A binder at this site on the phage XkdN-like protein had two kinds of chemistry to satisfy. The helices offered leucine, isoleucine, methionine and glycine surfaces for nonpolar packing, while acids, lysines and amides lay alongside, costly to bury without a partner. All structures and binding effects here were computed, and none was tested experimentally.

Target sequence: MNKEQQKRLTLADVVAKKQAREKDAKKTQELNIGSYDMYILVKKLDDELFSYLNEKYKDDEMGMINRIVYECVVDPKLKDEKTQETLGITCEPSQIINETVKAVFPSVKERGGIATEILNLSDLAKGGVSVVQHIKN

Starting nanobody: QVQLQESGGGLVQAGGSLRLSCAASGTNIITFNVGWYRQAPGKERELVAGITWRGRTNYADSVKSRFTISRDNAKNTVYLQMNSLKPEDTAVYYCAARPFYKTEMDYWGQGTQVTVSS

In silico complex, binder last:
């Protein structure tokens, strides 16, 4: 049997793949943060969330970067109210995300680097679709 | 580690068209701002067209309306469609990329020659 031959997708294949994706989506990645000489934990950015944020921040590049960091850094817990209180976040509600992320990662290079690794981890460019060509000589 | 490979250059008559490709390897281009630069003999390298990681484009005045930059993140590739070519467009064309949070290009291709004959 030719193992290289493309097969039709079955429901069993869909179920197996879904289970594997769900397990993979829960994985975290350690990132070394040089300014702290410590690591943080990040998770993948969901492709639907990426699409939403790309529109929401269409005119605000740094806001987009900061929001990706805020959503995907698992540890330290940036979204936790006690974390924000400890950091002294006293700004308007609309600025909490930016001020929290800047308080923990004040360098633009740091935030950019963290967002880059999150985006690379997230496989946002995968999933092409094309027409199957069955042309025979 | 990160490599950019240009292709699609060649000899073409004035008024003709070429499509340049910049294929990236060793990284996912989705997080990069990419630019096409050109350098003619005896001249300084100049930016021709740029495209940001979010798809915003910009062009040098000398090529505006004739050249179109585009990106295909699924193919990890950036394109430059060059129409209505003039002898003045003769140059080595370079693809360059920078992470979106940086201002200077980190990676450069080796270049592809475009020659436009009259």
């Amino acid at each position: 049997m030719n193992k290289e031959q493309q097969k039709r997708l079955t429901l069993a294949d869909v179920v197996a793949k879904k289970q594997a994706r769900e397990k993979d989506a829960k994985k975290t990645q350690e990132l070394n943060i040089g300014s702290y000489d410590m690591y943080i934990l990040v998770k993948k950015l969901d492709d639907e969330l990426f699409s939403y944020l790309n529109e929401k921040y269409k005119d605000d590049e740094m806001g987009m970067i900061n929001r990706i960091v805020y959503e995907c850094v698992v540890d330290p817990k940036l979204k936790d109210e006690k974390t924000q209180e400890t950091l002294g976040i006293t700004c308007e509600p609309s600025q909490i995300i930016n001020e929290t992320v800047k308080a923990v990662f004040p360098s633009v290079k740091e935030r950019g680097g963290i967002a880059t690794e999150i985006l690379n981890l997230s496989d946002l460019a995968k999933g092409g679709v094309s027409v199957v060509q069955h042309i025979k000589n | 580690q990160v490599q950019l490979q240009e292709s699609g250059g060649g000899l073409v008559q004035a008024g003709g068209s070429l499509r340049l490709s910049c294929a990236a390897s060793g990284t996912n281009i989705i997080t990069f701002n990419v630019g096409w630069y050109r350098q003619a003999p005896g001249k300084e390298r100049e930016l021709v067209a740029g495209i940001t990681w979010r798809g915003r484009t910009n062009y040098a005045d000398s090529v505006k309306s004739r050249f179109t930059i585009s990106r295909d993140n699924a193919k990890n590739t950036v394109y430059l469609q060059m129409n209505s070519l003039k002898p003045e467009d003769t140059a080595v064309y370079y693809c360059a990329a920078r992470p979106f949070y940086k201002t200077e290009m980190d990676y450069w291709g080796q270049g592809t020659q475009v020659t436009v004959s009259s």

Numbering is sequential along each chain, with no antibody scheme. Each round mutated the reference, the best design so far.

Round 1 made R54K in CDR2 and F100R in CDR3. Binder R54 had formed a salt bridge with target E61 and hydrogen bonds to N54 and Y57, while F100 lay against I65 and G112. The binder with both mutations was a weaker predicted hit than the reference. It found no reliable pose, perhaps because lysine offers fewer hydrogen bonds and arginine put charge on a nonpolar patch.

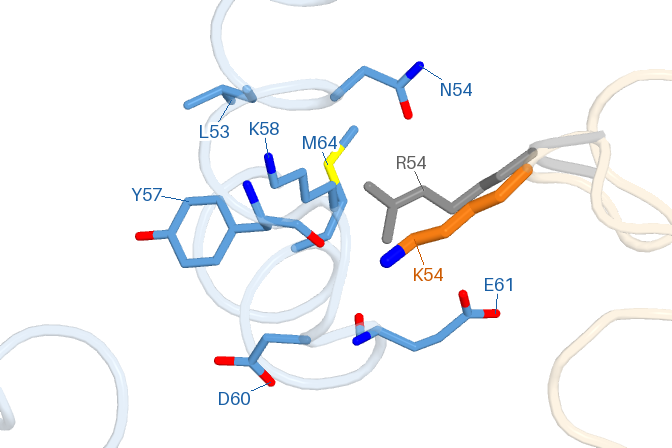
R54K laid onto the reference pose near target N54, Y57 and E61, with the old side chain gray, the new orange and target residues blue. In every panel, a dashed line is a polar contact in that particular model; the text follows the consensus of the predictions, so the two can differ.

Round 2 combined T31V in CDR1 with Y101N in CDR3, whose old side chains touched target L119 and G112, respectively. From what the model said, the pair likely had no effect on binding, so the reference stayed. V31 met T116 and N101 still reached G112, which may have sufficed, although binder R54 lost its salt bridge.

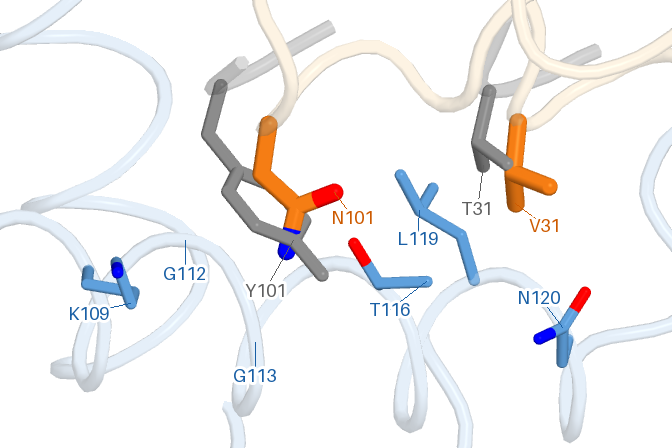
Y101N and T31V near target G112, T116 and L119.

Round 3 tried R56E in CDR2 with Y101T. R56 had bonded to the target's K58 backbone and paired with D59, and Y101 covered G112. The predicted binding call was a loss. The pose became uncertain, plausibly because glutamate faced an acidic loop.

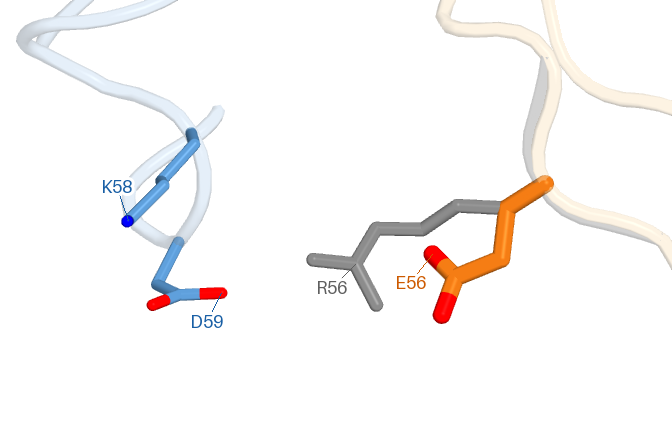
R56E laid onto the reference pose beside target K58 and D59.

Round 4 made R56W, at that same loop, and P99Y, at a CDR3 position without a lasting contact. Together they made modeled binding stronger and were carried forward. W56 rested on target K58, Y99 reached T116, and binder F100 added A115. The extra packing may have outweighed the lost polar bonds.

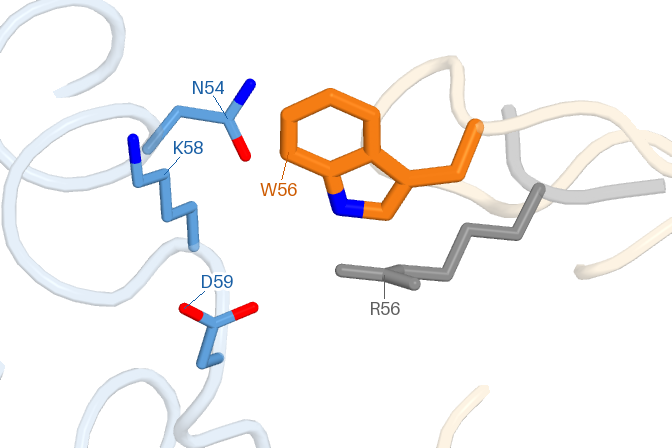
R56W near target N54, K58 and D59.

Round 5 paired R54K with Y99W, altering the partners of target E61 and T116. For this pair, predicted binding worsened greatly. No dependable pose emerged. Lysine may have been unable to reproduce arginine's branched bonding network, or tryptophan may have been too bulky.

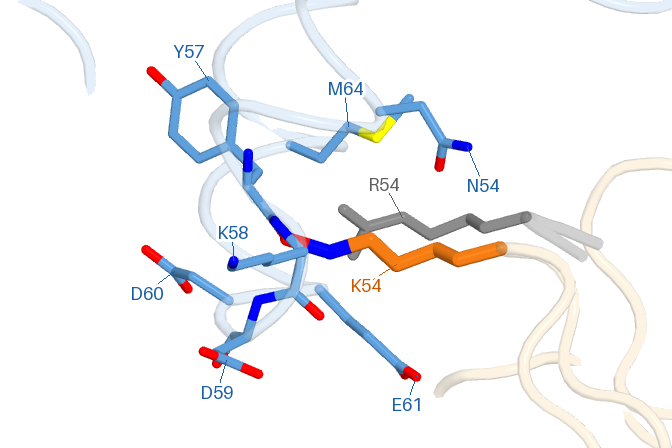
R54K among target N54, Y57, E61 and M64.

Round 6 introduced N28R in CDR1 and D106E in CDR3. N28 had only grazed target L119, N120 and A125, and D106 had no regular partner. Incorporating both was expected to boost affinity, and the variant became the reference. R28 settled against N120, E106 remained unengaged, and binder T31 let go of L119. Arginine's reach was a plausible, unisolated cause.

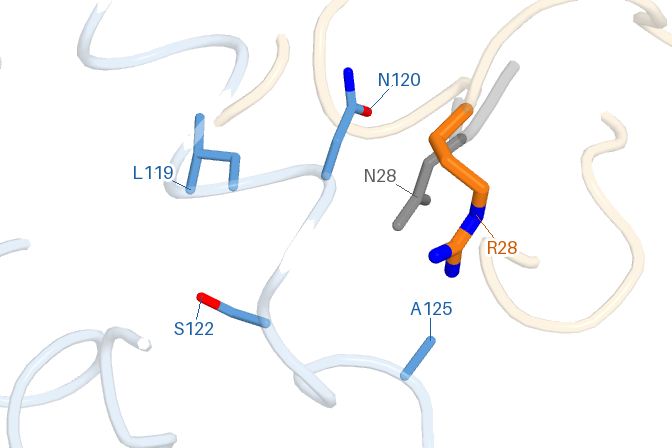
N28R near target L119, N120 and A125.

Round 7 made T31V and the reversion W56R, where the old residues lay on target T116 and K58. This binder was a stronger predicted hit and replaced the reference. V31 kept T116, and R56 regained its bond to the K58 backbone. Binder T27 and the R28 backbone bonded to target N120, and W53 added I65, though I30 left L124. The added hydrogen bonds may have explained the gain.

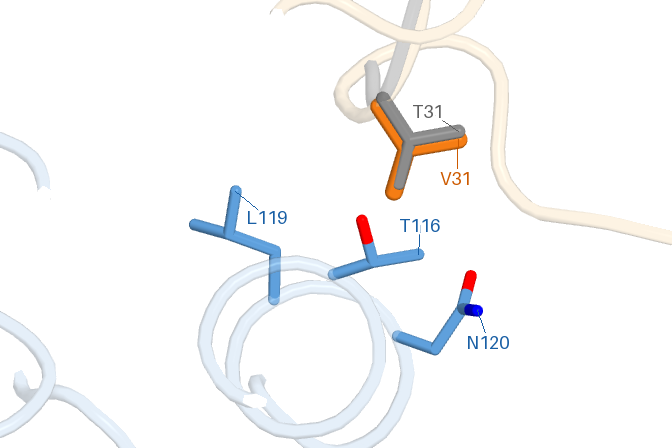
T31V beside target T116, L119 and N120.

Round 8 tested V31T, at the contact with target T116, and K102E, at a CDR3 position with no persistent partner. According to the model, the pair likely diminished binding. T31 added L119, and salt bridges formed from E102 to target K109 and from R56 to D59. These apparently did not repay the loss of both hydrogen bonds to N120 and of W53's contact with I65.

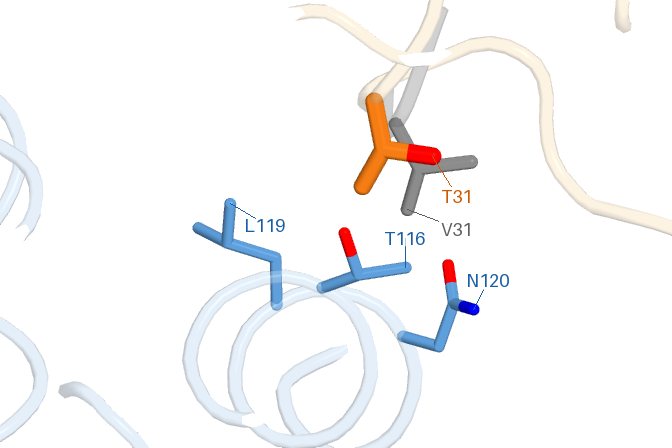
V31T beside target T116, L119 and N120.

Round 9 made W53A in CDR2 and Y101T. W53 had spanned target F50, E61, M64, I65, I68 and L119, also hydrogen bonding to E61, while Y101 covered K109, G112 and G113. The computed call was a large loss. A53 held no contact, the pose shifted, and the N120 bonds disappeared. T101 found new partners, including T116, but these probably could not replace the indole's broad nonpolar surface.

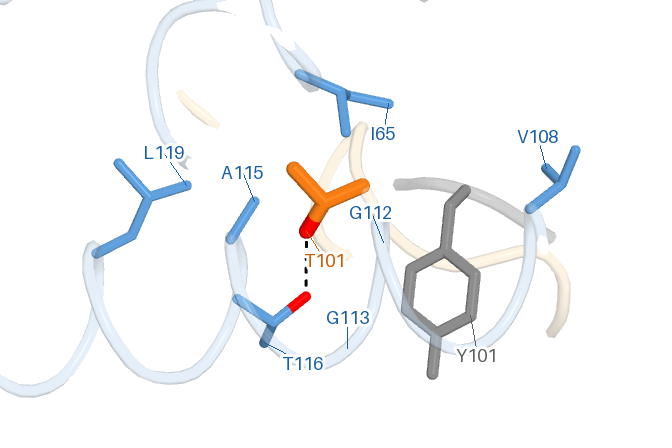
Y101T among target I65, G112, A115 and T116.

Round 10 combined R54N with F100L. Binder R54 had bonded to target N54, Y57 and E61, and F100 had filled the patch of I65, A115, T116 and L119. The mutations made predicted binding far weaker. The new asparagine kept only a backbone bond to target N54 and contact with M64, L100 touched just I65 and G112, and CDR1 lost N120. Both replacements seemed too small for their sites.

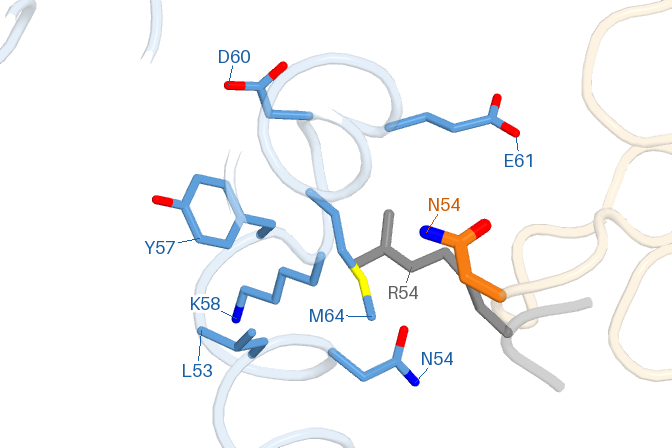
Binder R54N near target N54, Y57, E61 and M64.

Round 11 changed the same two contact residues through R54N and F100Y. Modeled binding worsened sharply, and no trustworthy pose was found. Keeping a ring at 100 thus did not rescue a binder lacking the arginine, and the added hydroxyl may have carried its own cost.

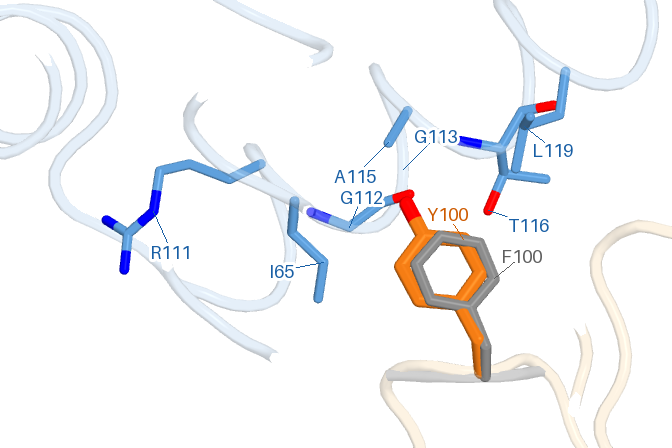
F100Y laid onto the reference pose near target I65, A115, T116 and L119.

Round 12 made V31T and F32L in CDR1. V31 had touched target T116, and F32 had no sustained contact. Incorporating the pair was predicted to raise affinity, and both were kept. T31 reached T116 and L119, binder I30 gained F50, and L32 stayed off the target. Since V31T had also appeared in a losing pair, its partner probably mattered, perhaps by adjusting the loop's shape.

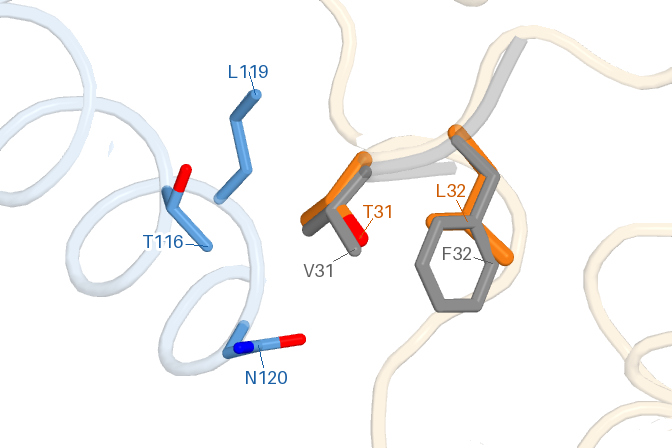
V31T and F32L near target T116, L119 and N120.

Round 13 tried F100Y and Y101H, altering the rings over the target's I65 patch and its G112–G113 stretch. This binder was a much weaker predicted hit. Y100 hydrogen bonded to the G112 backbone and T116, and H101 also bonded to T116. However, position 101 gave up K109 and G113, and binder R54 lost its salt bridge. The new bonds may not have repaid the cost of burying polar groups.

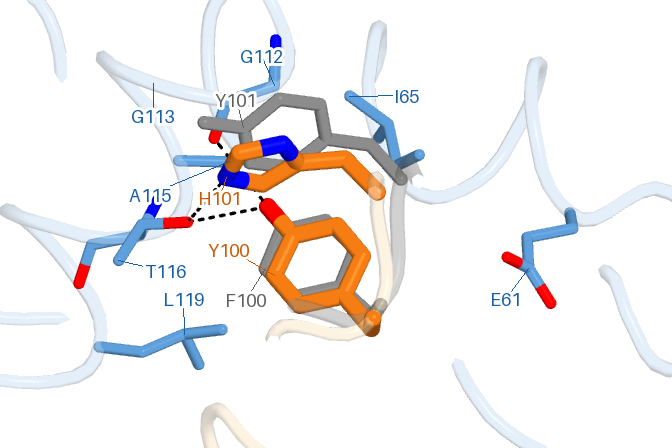
F100Y and Y101H among target I65, G112, T116 and L119.

Round 14 replaced the same two rings through F100Y and Y101D. By the model's account, this likely diminished binding severely. The pose was unresolved, leaving no contacts to explain the result, though aspartate would poorly replace a flat ring against glycines.

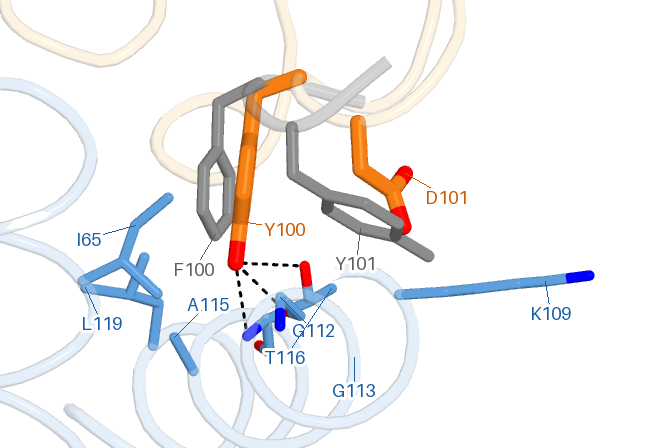
F100Y and Y101D near target I65, K109, G112 and G113.

Round 15 made R56K and Y101E. R56 had bonded to the target's K58 backbone, and Y101 still lay over K109, G112 and G113. The predicted call was a loss. K56 preserved the backbone bond, whereas E101 retained only G112 and bonded to T116. Binder R28 gained a bond to the S122 backbone, but R54 lost its salt bridge. Reduced coverage of the helix may have contributed.

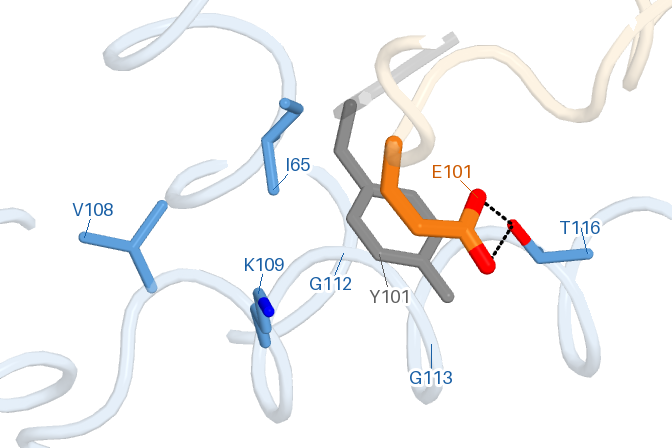
Y101E near target K109, G112, G113 and T116.

Round 16 combined Y99R and F100A, replacing the rings on target T116 and the surrounding I65, A115 and L119 patch. They made computed binding far weaker. R99 found no stable partner, A100 merely brushed E61, and binder Y101 lost G113. CDR3 had probably lost too much of its packing surface.

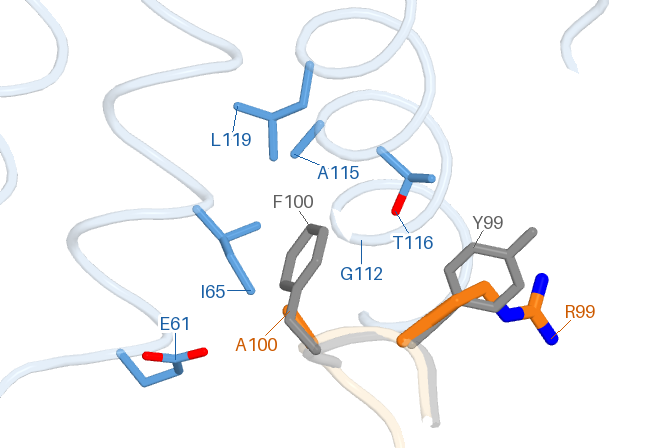
F100A and Y99R near target E61, I65, T116 and L119.

The best design came from round 12. It differed from the start by N28R, F32L, P99Y and D106E, and its predicted binding was far better, with a confidently modeled interface.

Final nanobody: QVQLQESGGGLVQAGGSLRLSCAASGTRIITLNVGWYRQAPGKERELVAGITWRGRTNYADSVKSRFTISRDNAKNTVYLQMNSLKPEDTAVYYCAARYFYKTEMEYWGQGTQVTVSS

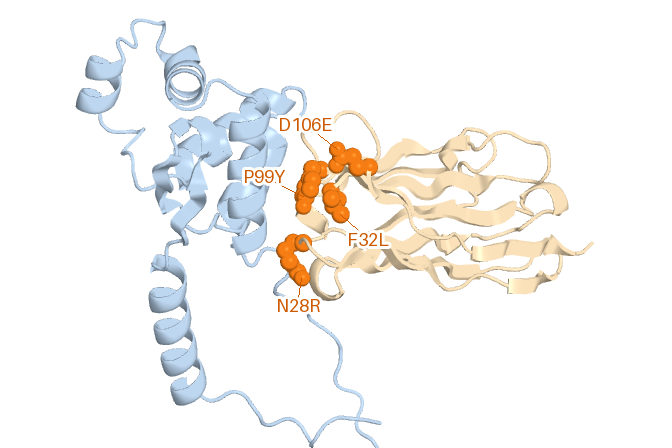
The final complex, with the target pale blue, the binder pale orange and side chains differing from the start as orange spheres.

The predictions favored an aromatic center with polar anchors around it, although paired mutations left individual contributions uncertain. Binder W53 covered target F50, M64, I65, I68 and L119, while F100 supplied a nonpolar ring against I65, A115, T116 and L119. Beside them, the model preferred arginine at 54, bonding to target N54, Y57 and E61. Every variant that replaced one of these three binder residues fared worse.

Around this center, the predictions favored binder Y99 on target T116, Y101 along the glycines, a hydrogen bond donor such as R56 at the K58 backbone, and T27 and R28 engaging N120. Position 31 accepted threonine or valine depending on context, and 101 tolerated asparagine in one early pair. The model disfavored variants that shrank the central rings, added a hydroxyl or charge at 100, or placed acids at 56 or 101, and new polar bonds did not make up for disrupting established contacts.